The starting design is a 93-residue minibinder whose target is a Nudix hydrolase domain-containing protein from Candidatus Wolfebacteria. Every structure and every effect on binding here is a computational prediction, not a measurement.

Target: MTINKDLYFVAVKVFLQDQEGRLLITKDRFDAWDIPGGRLREMDFVTPLEAVIERKMLEELGESVRYDLGDPVIFMRHERDELLPSGEREKRRIFAVGYRATYRGGEIVLGGNHEQYEWVSLDTFVPERYFTGGWLRGIKEFIEKVKIS

Starting design: NEELKVLSVELEDEEGRIILVRIEAQDSKGKIYPIIKLVKPKEDAKAKDLKADVLVMMDDDEGVLKVRVKLKDKAGKEVPTEVVAVFLEGYNN

A model of the two together, with the target as the first chain:
Amino acid sequence: MTINKDLYFVAVKVFLQDQEGRLLITKDRFDAWDIPGGRLREMDFVTPLEAVIERKMLEELGESVRYDLGDPVIFMRHERDELLPSGEREKRRIFAVGYRATYRGGEIVLGGNHEQYEWVSLDTFVPERYFTGGWLRGIKEFIEKVKIS
Amino acid sequence: NEELKVLSVELEDEEGRIILVRIEAQDSKGKIYPIIKLVKPKEDAKAKDLKADVLVMMDDDEGVLKVRVKLKDKAGKEVPTEVVAVFLEGYNN
């Protein structure tokens, strides 16, 4: 059966800003920079997205981090070529809902899949040095939206 | 998620200043994955002068095999590279 409609993994991403407006970005163990969050699991279909975000933030940034979750503001589409254990390659497309959030304190303790983080000033940040594809386009759109508001 | 045990790492010179990194990694069930990762050092380098620090992980949630290779020179300094390809031996990209 051939389906001519597209399929996407759905992800949530959290654009977490501190009181100075700096954005939190994280780097995983495979040298990829990212925004906190990730793809929904199969079981997350019935879970409110805000609860998925809470779990992801806890897993990735630790138990002590406090933040105020805001509205979704950025919608991103990204594509990756991924290697399966079978040796096959699969092109995976991701639709990500990006939420604004404000950091309220607490120690960041990275989860086991991440090795560093950085607070970047949106005025001087060069996103091309950290991101590609749909993440890069989304980060640029976020920066533009923050400037207008 | 499962970090695989790296059983062996071999480096070979390839055309175009490419370094072929041949990895055997084993999962917890004993299955061996024969991984090839092709990287291109930003400056000319030979396999005999390099060592590789390798991480292999099975991301069970996404069903994806992830491979990180960091090349180091004889002094232990990281050699910047760009990734050209990664695949299991016997498959072509």

The binder lies against two main target patches. At the first, its Leu55, Met57, Lys66 and Arg68 gather around target Phe30. Arg68 also hydrogen-bonds to the backbone of target Arg29 and forms a salt bridge with target Glu115, while binder Glu3 pairs with the Arg29 side chain.

At the second, binder Leu65 makes a backbone hydrogen bond with target Leu83, and Val86 hydrogen-bonds to target Arg89. Binder Tyr33 and Met58 rest on target Pro85, and Leu88 and Tyr91 on target Gly87. Nearby, binder Glu62 pairs with target Arg39.

Each mutant is made from the best design so far, the incumbent, and compared with it. Mutated positions always belong to the binder.

Q: Is the Glu62Lys and Leu88Glu mutant predicted to bind worse than the incumbent?

A: Yes, worse. In the loop at 62, a salt bridge with target Arg39 gives way to two neighbouring positive charges, which probably repel. Glu88, on a strand, loses the leucine's contact with target Gly87. The binder also shifts, gaining some contacts and losing others, so the cause is hard to place.

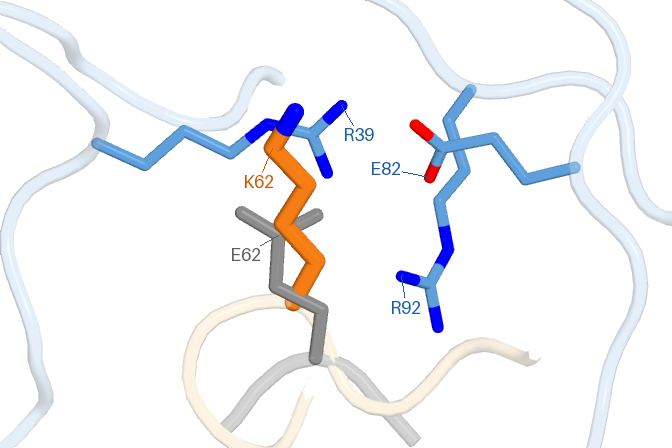
Glu62Lys near target Arg39, Glu82 and Arg92, with the old side chain gray, the new one orange and target residues blue. Dashes in these pictures mark polar contacts in a single prediction; some don't hold up in repeat predictions, and the text doesn't count them.

Q: Is the Tyr33Arg and Leu65Phe mutant predicted to bind more strongly?

A: No, it appears to bind more weakly. Arg33 replaces ring packing against target Pro85 with a hydrogen bond to that residue's backbone, perhaps a poor exchange on a nonpolar surface. Phe65 keeps its hold on target Leu83 and reaches Pro85, but binder Tyr91 leaves target Gly87.

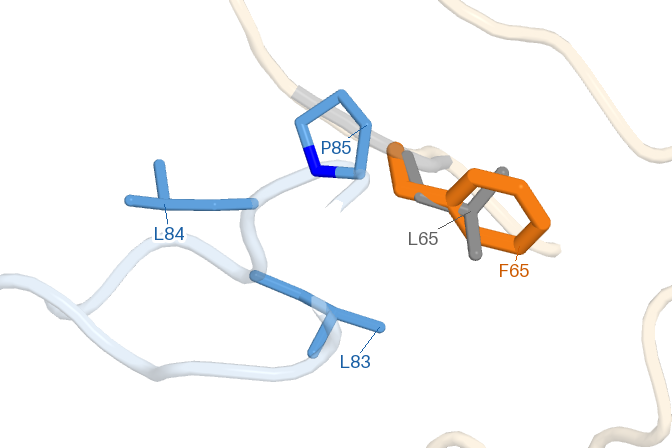
Leu65Phe beside target Leu83, Leu84 and Pro85.

Q: Could you check whether Leu55Tyr with Val86Ile gives the target a stronger predicted partner?

A: No, a weaker one. Both strand positions gain contacts: Tyr55 hydrogen-bonds to target Arg29, and Ile86 touches target Leu83. Binder Lys70 also pairs with target Asp31. However, Arg29 loses its salt bridge with binder Glu3 and now has binder Arg68's positive charge close by, which may outweigh the gains.

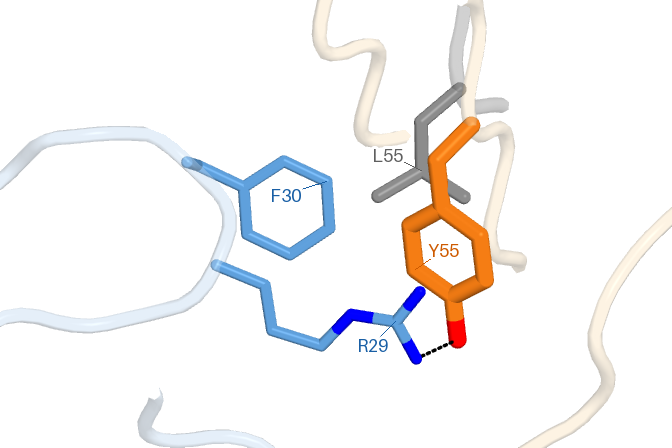
Leu55Tyr beside target Arg29 and Phe30.

Q: Would the Leu55Ile and Glu62Lys mutant be a stronger or weaker candidate for binding?

A: Weaker, the prediction suggests. Ile55 sits against target Arg29 and Phe30 as leucine does. Lys62 again forfeits the salt bridge and faces target Arg39, now with Arg80 too. Charge repulsion is the likelier explanation, though the lysine is not tested alone.

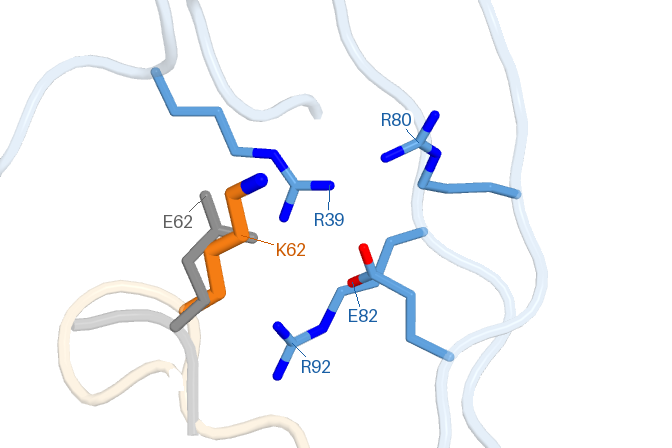
Glu62Lys among target Arg39, Arg80, Glu82 and Arg92.

Q: Is Arg68Pro with Tyr91Phe predicted to be affinity-enhancing, affinity-reducing or affinity-neutral?

A: Affinity-reducing, by a large margin. No reliable bound arrangement emerges, so there are no new contacts to inspect. Proline cannot reproduce arginine's links to target Arg29 and Glu115, and it tends to disrupt strands. Phe91 removes only a hydroxyl from a loop, making position 68 the main suspect.

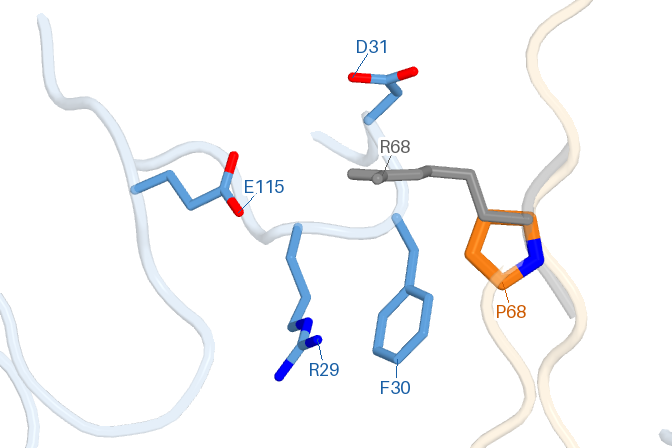
Arg68Pro with target Arg29, Phe30, Asp31 and Glu115.

Q: Is the Val67Ala and Arg68Val mutant expected to bind worse than the incumbent?

A: Yes, far worse. Again the binder cannot be placed with confidence. Valine suits strands, so the loss of arginine's reach and charge is a plausible common cause. Val67 only grazes target Phe30, but shrinking it could affect the binder's fold.

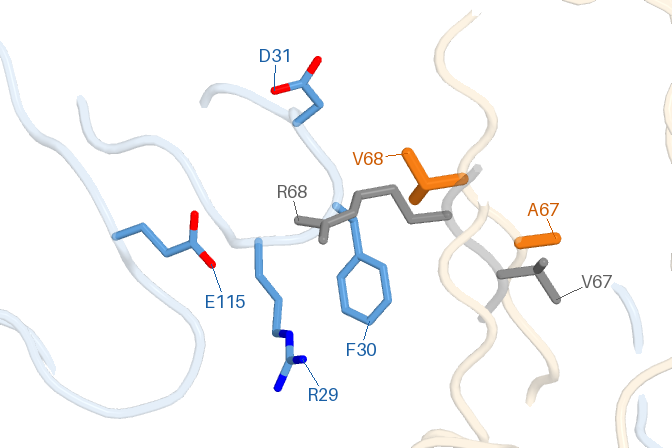
Arg68Val and Val67Ala with target Arg29, Phe30, Asp31 and Glu115.

Q: Is the Lys66Leu and Phe87Leu mutant predicted to bind more strongly?

A: No, it appears comparable, and the incumbent stays. Leu66 lies against target Phe30 as the lysine does, and position 87 remains peripheral. Binder Arg68 loses its salt bridge with target Glu115, while Met57 and Tyr91 pick up target Asn113 and Ser86. That bridge alone therefore seems not to be essential.

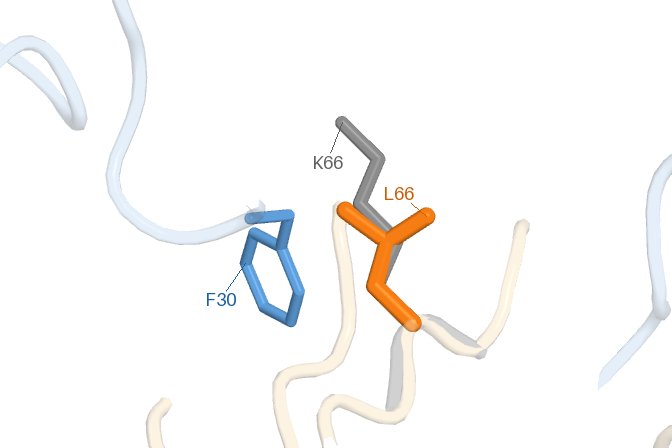
Lys66Leu beside target Phe30.

Q: Does Met58Leu with Phe87Tyr give the target a stronger predicted partner?

A: Yes, a stronger one, and both mutations pass into the new incumbent. Leu58 rests on target Pro85 as methionine does, and Tyr87, like phenylalanine, only brushes target Leu83 and Arg89. The contacts at these strand positions do not explain the gain.

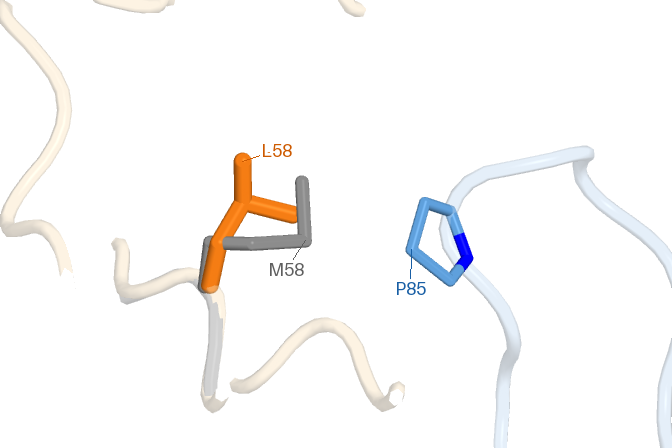
Met58Leu beside target Pro85.

Q: Would the Val64Glu and Lys66Ala mutant be a stronger or weaker candidate for binding?

A: Weaker, it seems from the model. Glu64 gains a salt bridge with target Arg80 but brings a negative charge against target Glu82, where valine is neutral. Ala66 still touches target Phe30, with much less side chain to offer. Either change could be costly.

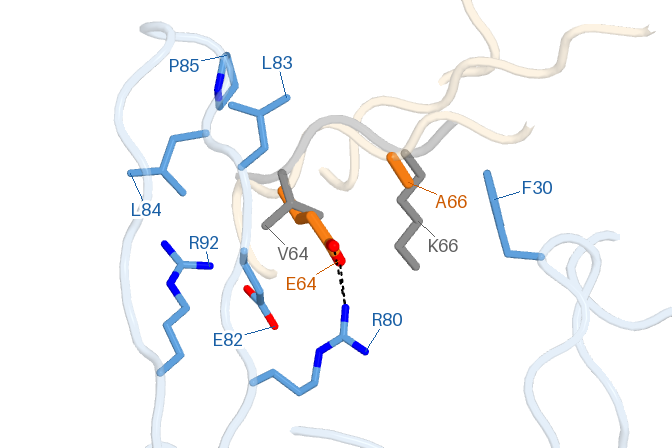
Val64Glu and Lys66Ala with target Phe30, Arg80 and Glu82 among the residues drawn.

Q: How does the prediction categorise Lys66Glu with Val86Ile: affinity-enhancing, affinity-reducing or affinity-neutral?

A: Affinity-reducing. Glu66 stays on target Phe30, and Ile86 again adds contact with target Leu83. The bridge from binder Arg68 to target Glu115 disappears, but it also does so in the comparable Lys66Leu mutant. The contacts offer no clear cause.

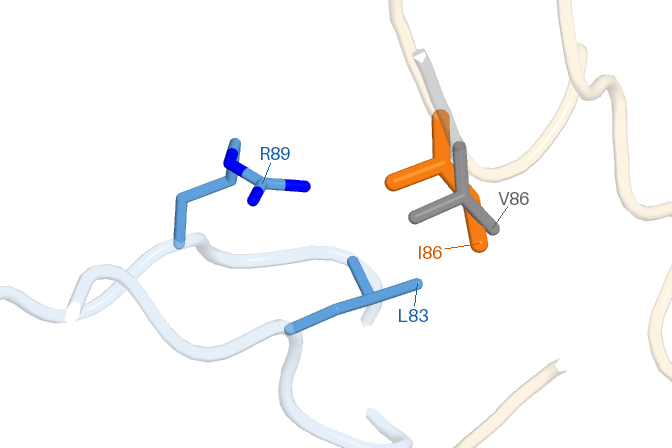
Val86Ile beside target Leu83 and Arg89.

Q: Is the Glu14Leu and Glu15Lys mutant predicted to bind worse than the incumbent?

A: No, they are comparable, and neither mutation is kept. These positions, at the end of the first strand and in the following loop, make no lasting contact with the target before or after. That probably explains why removing two negative charges matters so little.

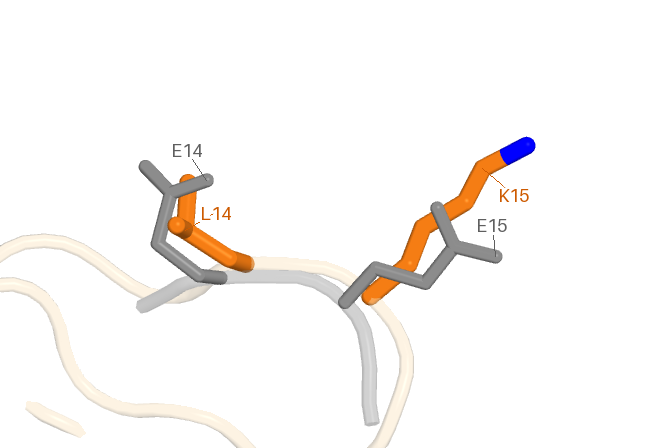
Glu14Leu and Glu15Lys, with no target residue near enough to draw.

Q: Is the Leu88Val and Tyr91Leu mutant predicted to bind more strongly?

A: No, it appears to bind more weakly. Val88 keeps target Gly87 and adds Leu83. In the incumbent, Tyr91 lies against target Ser86 and hydrogen-bonds to its backbone, whereas Leu91 retains only Gly87. Losing the ring and hydroxyl may loosen the grip on this target turn.

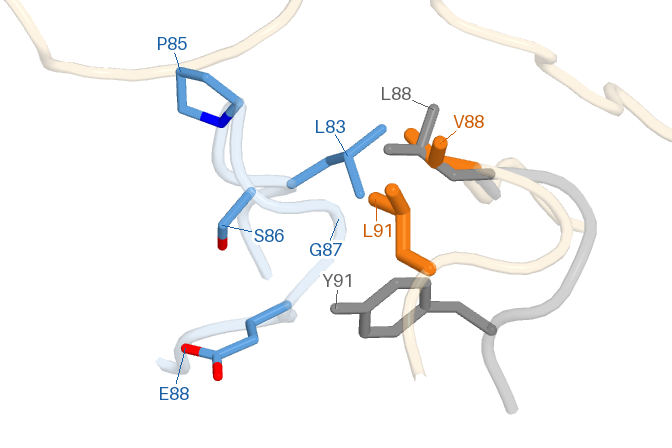
Leu88Val and Tyr91Leu around target Leu83, Ser86 and Gly87.

Q: Could you check whether Leu65Phe with Tyr91Glu makes a stronger predicted partner?

A: No, a much weaker one. Phe65 again preserves the backbone bond to target Leu83 and extends to Pro85. Glu91 gives up target Ser86 and puts a charge against Gly87 with no salt bridge to compensate. Both mutations may contribute.

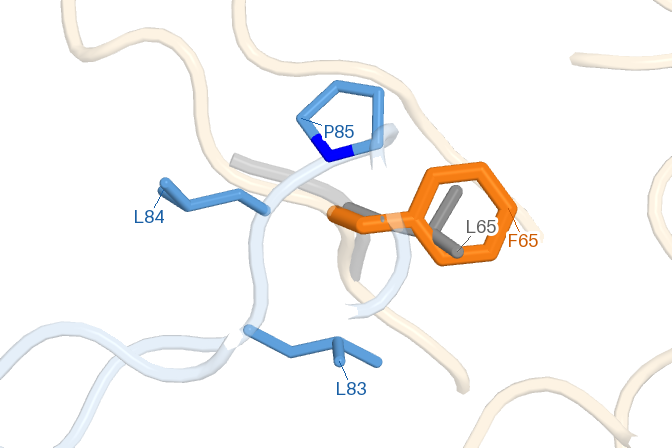
Leu65Phe beside target Leu83, Leu84 and Pro85.

Q: Would the Val64Phe and Arg68His mutant be a stronger or weaker candidate for binding?

A: Far weaker, according to the prediction. Phe64 meets target Glu82, as valine does. His68 keeps target Phe30 and hydrogen-bonds to Asp31, but loses both the Arg29 backbone and Glu115. A short, mostly neutral ring seems a poor substitute for arginine, although the bulkier Phe64 may also cost something.

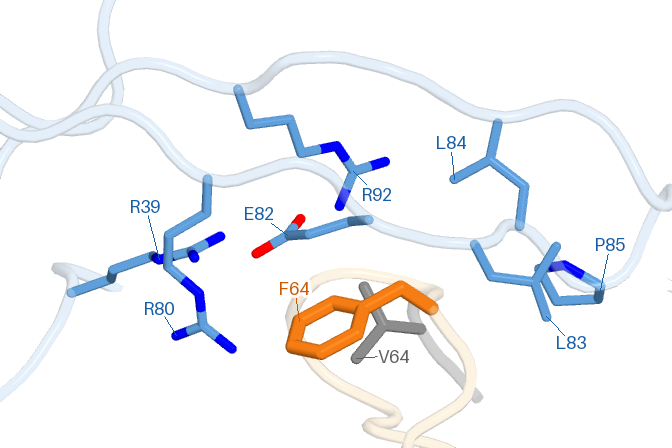
Val64Phe beside target Glu82 and neighbours including Arg39, Arg80 and Arg92.

Q: Is Gly63Tyr with Leu65Val expected to be affinity-enhancing, affinity-reducing or affinity-neutral?

A: Affinity-reducing. Tyr63 covers target Leu84 and Pro85, which glycine hardly reaches, and Val65 keeps target Leu83 while adding Pro85. These extra contacts do not account for the loss. Possibly the start of this binder strand needs glycine's backbone freedom.

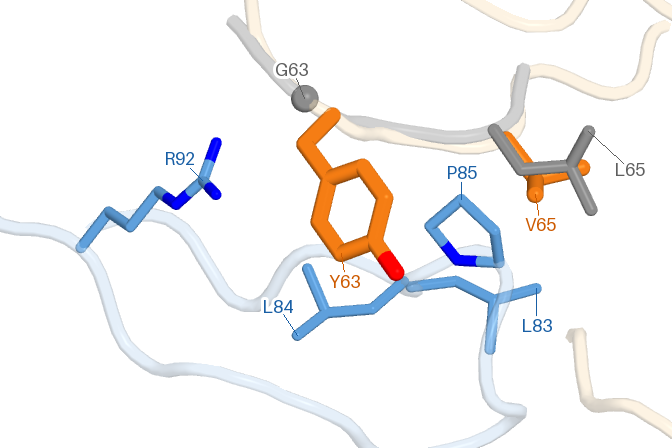
Leu65Val and Gly63Tyr with target Leu83, Leu84, Pro85 and Arg92.

Q: Is the Leu38Lys and Lys70Arg mutant predicted to bind worse than the incumbent?

A: No, it is better, and both mutations are kept. Position 38 stays off the interface. Lys70 only skims target Asp31 and Glu115, whereas Arg70, on the same strand as Arg68, forms salt bridges with both. Arginine's long reach and broad charged tip plausibly explain the gain, though Lys38 may help indirectly.

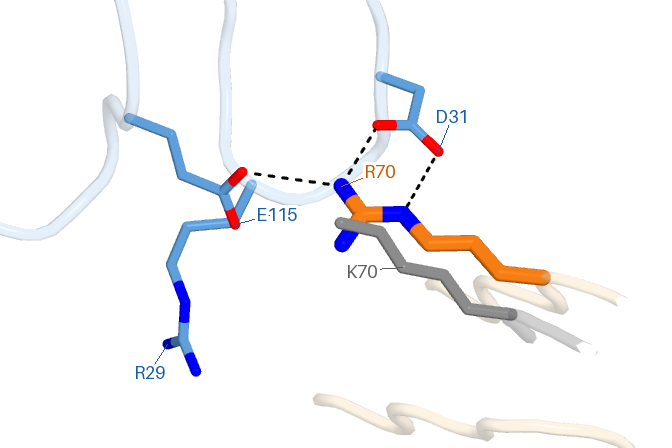
Lys70Arg with target Arg29, Asp31 and Glu115.

This mutant is the best overall. It carries Leu38Lys, Met58Leu, Lys70Arg and Phe87Tyr, has a confidently modelled interface, and is predicted to bind far better than the starting design.

Final design: NEELKVLSVELEDEEGRIILVRIEAQDSKGKIYPIIKKVKPKEDAKAKDLKADVLVMLDDDEGVLKVRVRLKDKAGKEVPTEVVAVYLEGYNN

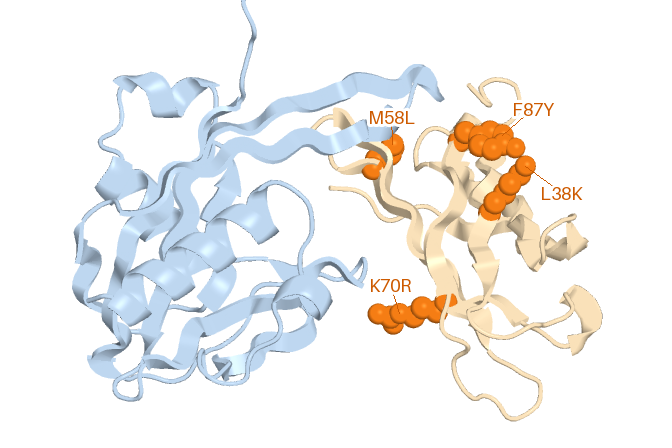
The final complex, with the target pale blue, the binder pale orange and side chains that differ from the start as orange spheres.

Because the mutations come in pairs, preferences at single positions are inferences. The predictions most clearly favor arginine at binder position 68, lying on target Phe30 and reaching the Arg29 backbone and Glu115: every mutant replacing it fares far worse. They also favor a second arginine at 70 for target Asp31 and Glu115, and glutamates at 3 and 62 for target Arg29 and Arg39.

Around target Phe30, they favor keeping Leu55, Met57 and a sizeable side chain at 66, lysine or leucine. Along target Glu82 to Arg89, they favor Val64, Leu65 and Val86, with the backbone hydrogen bonds of the last two intact. Tyr33 and Leu58 suit target Pro85, and Leu88 and Tyr91 suit target Gly87.

The predictions argue against lysine at 62, glutamate at 64, 66, 88 or 91, and added bulk at 63 to 65 or 86, even where it brings more contacts.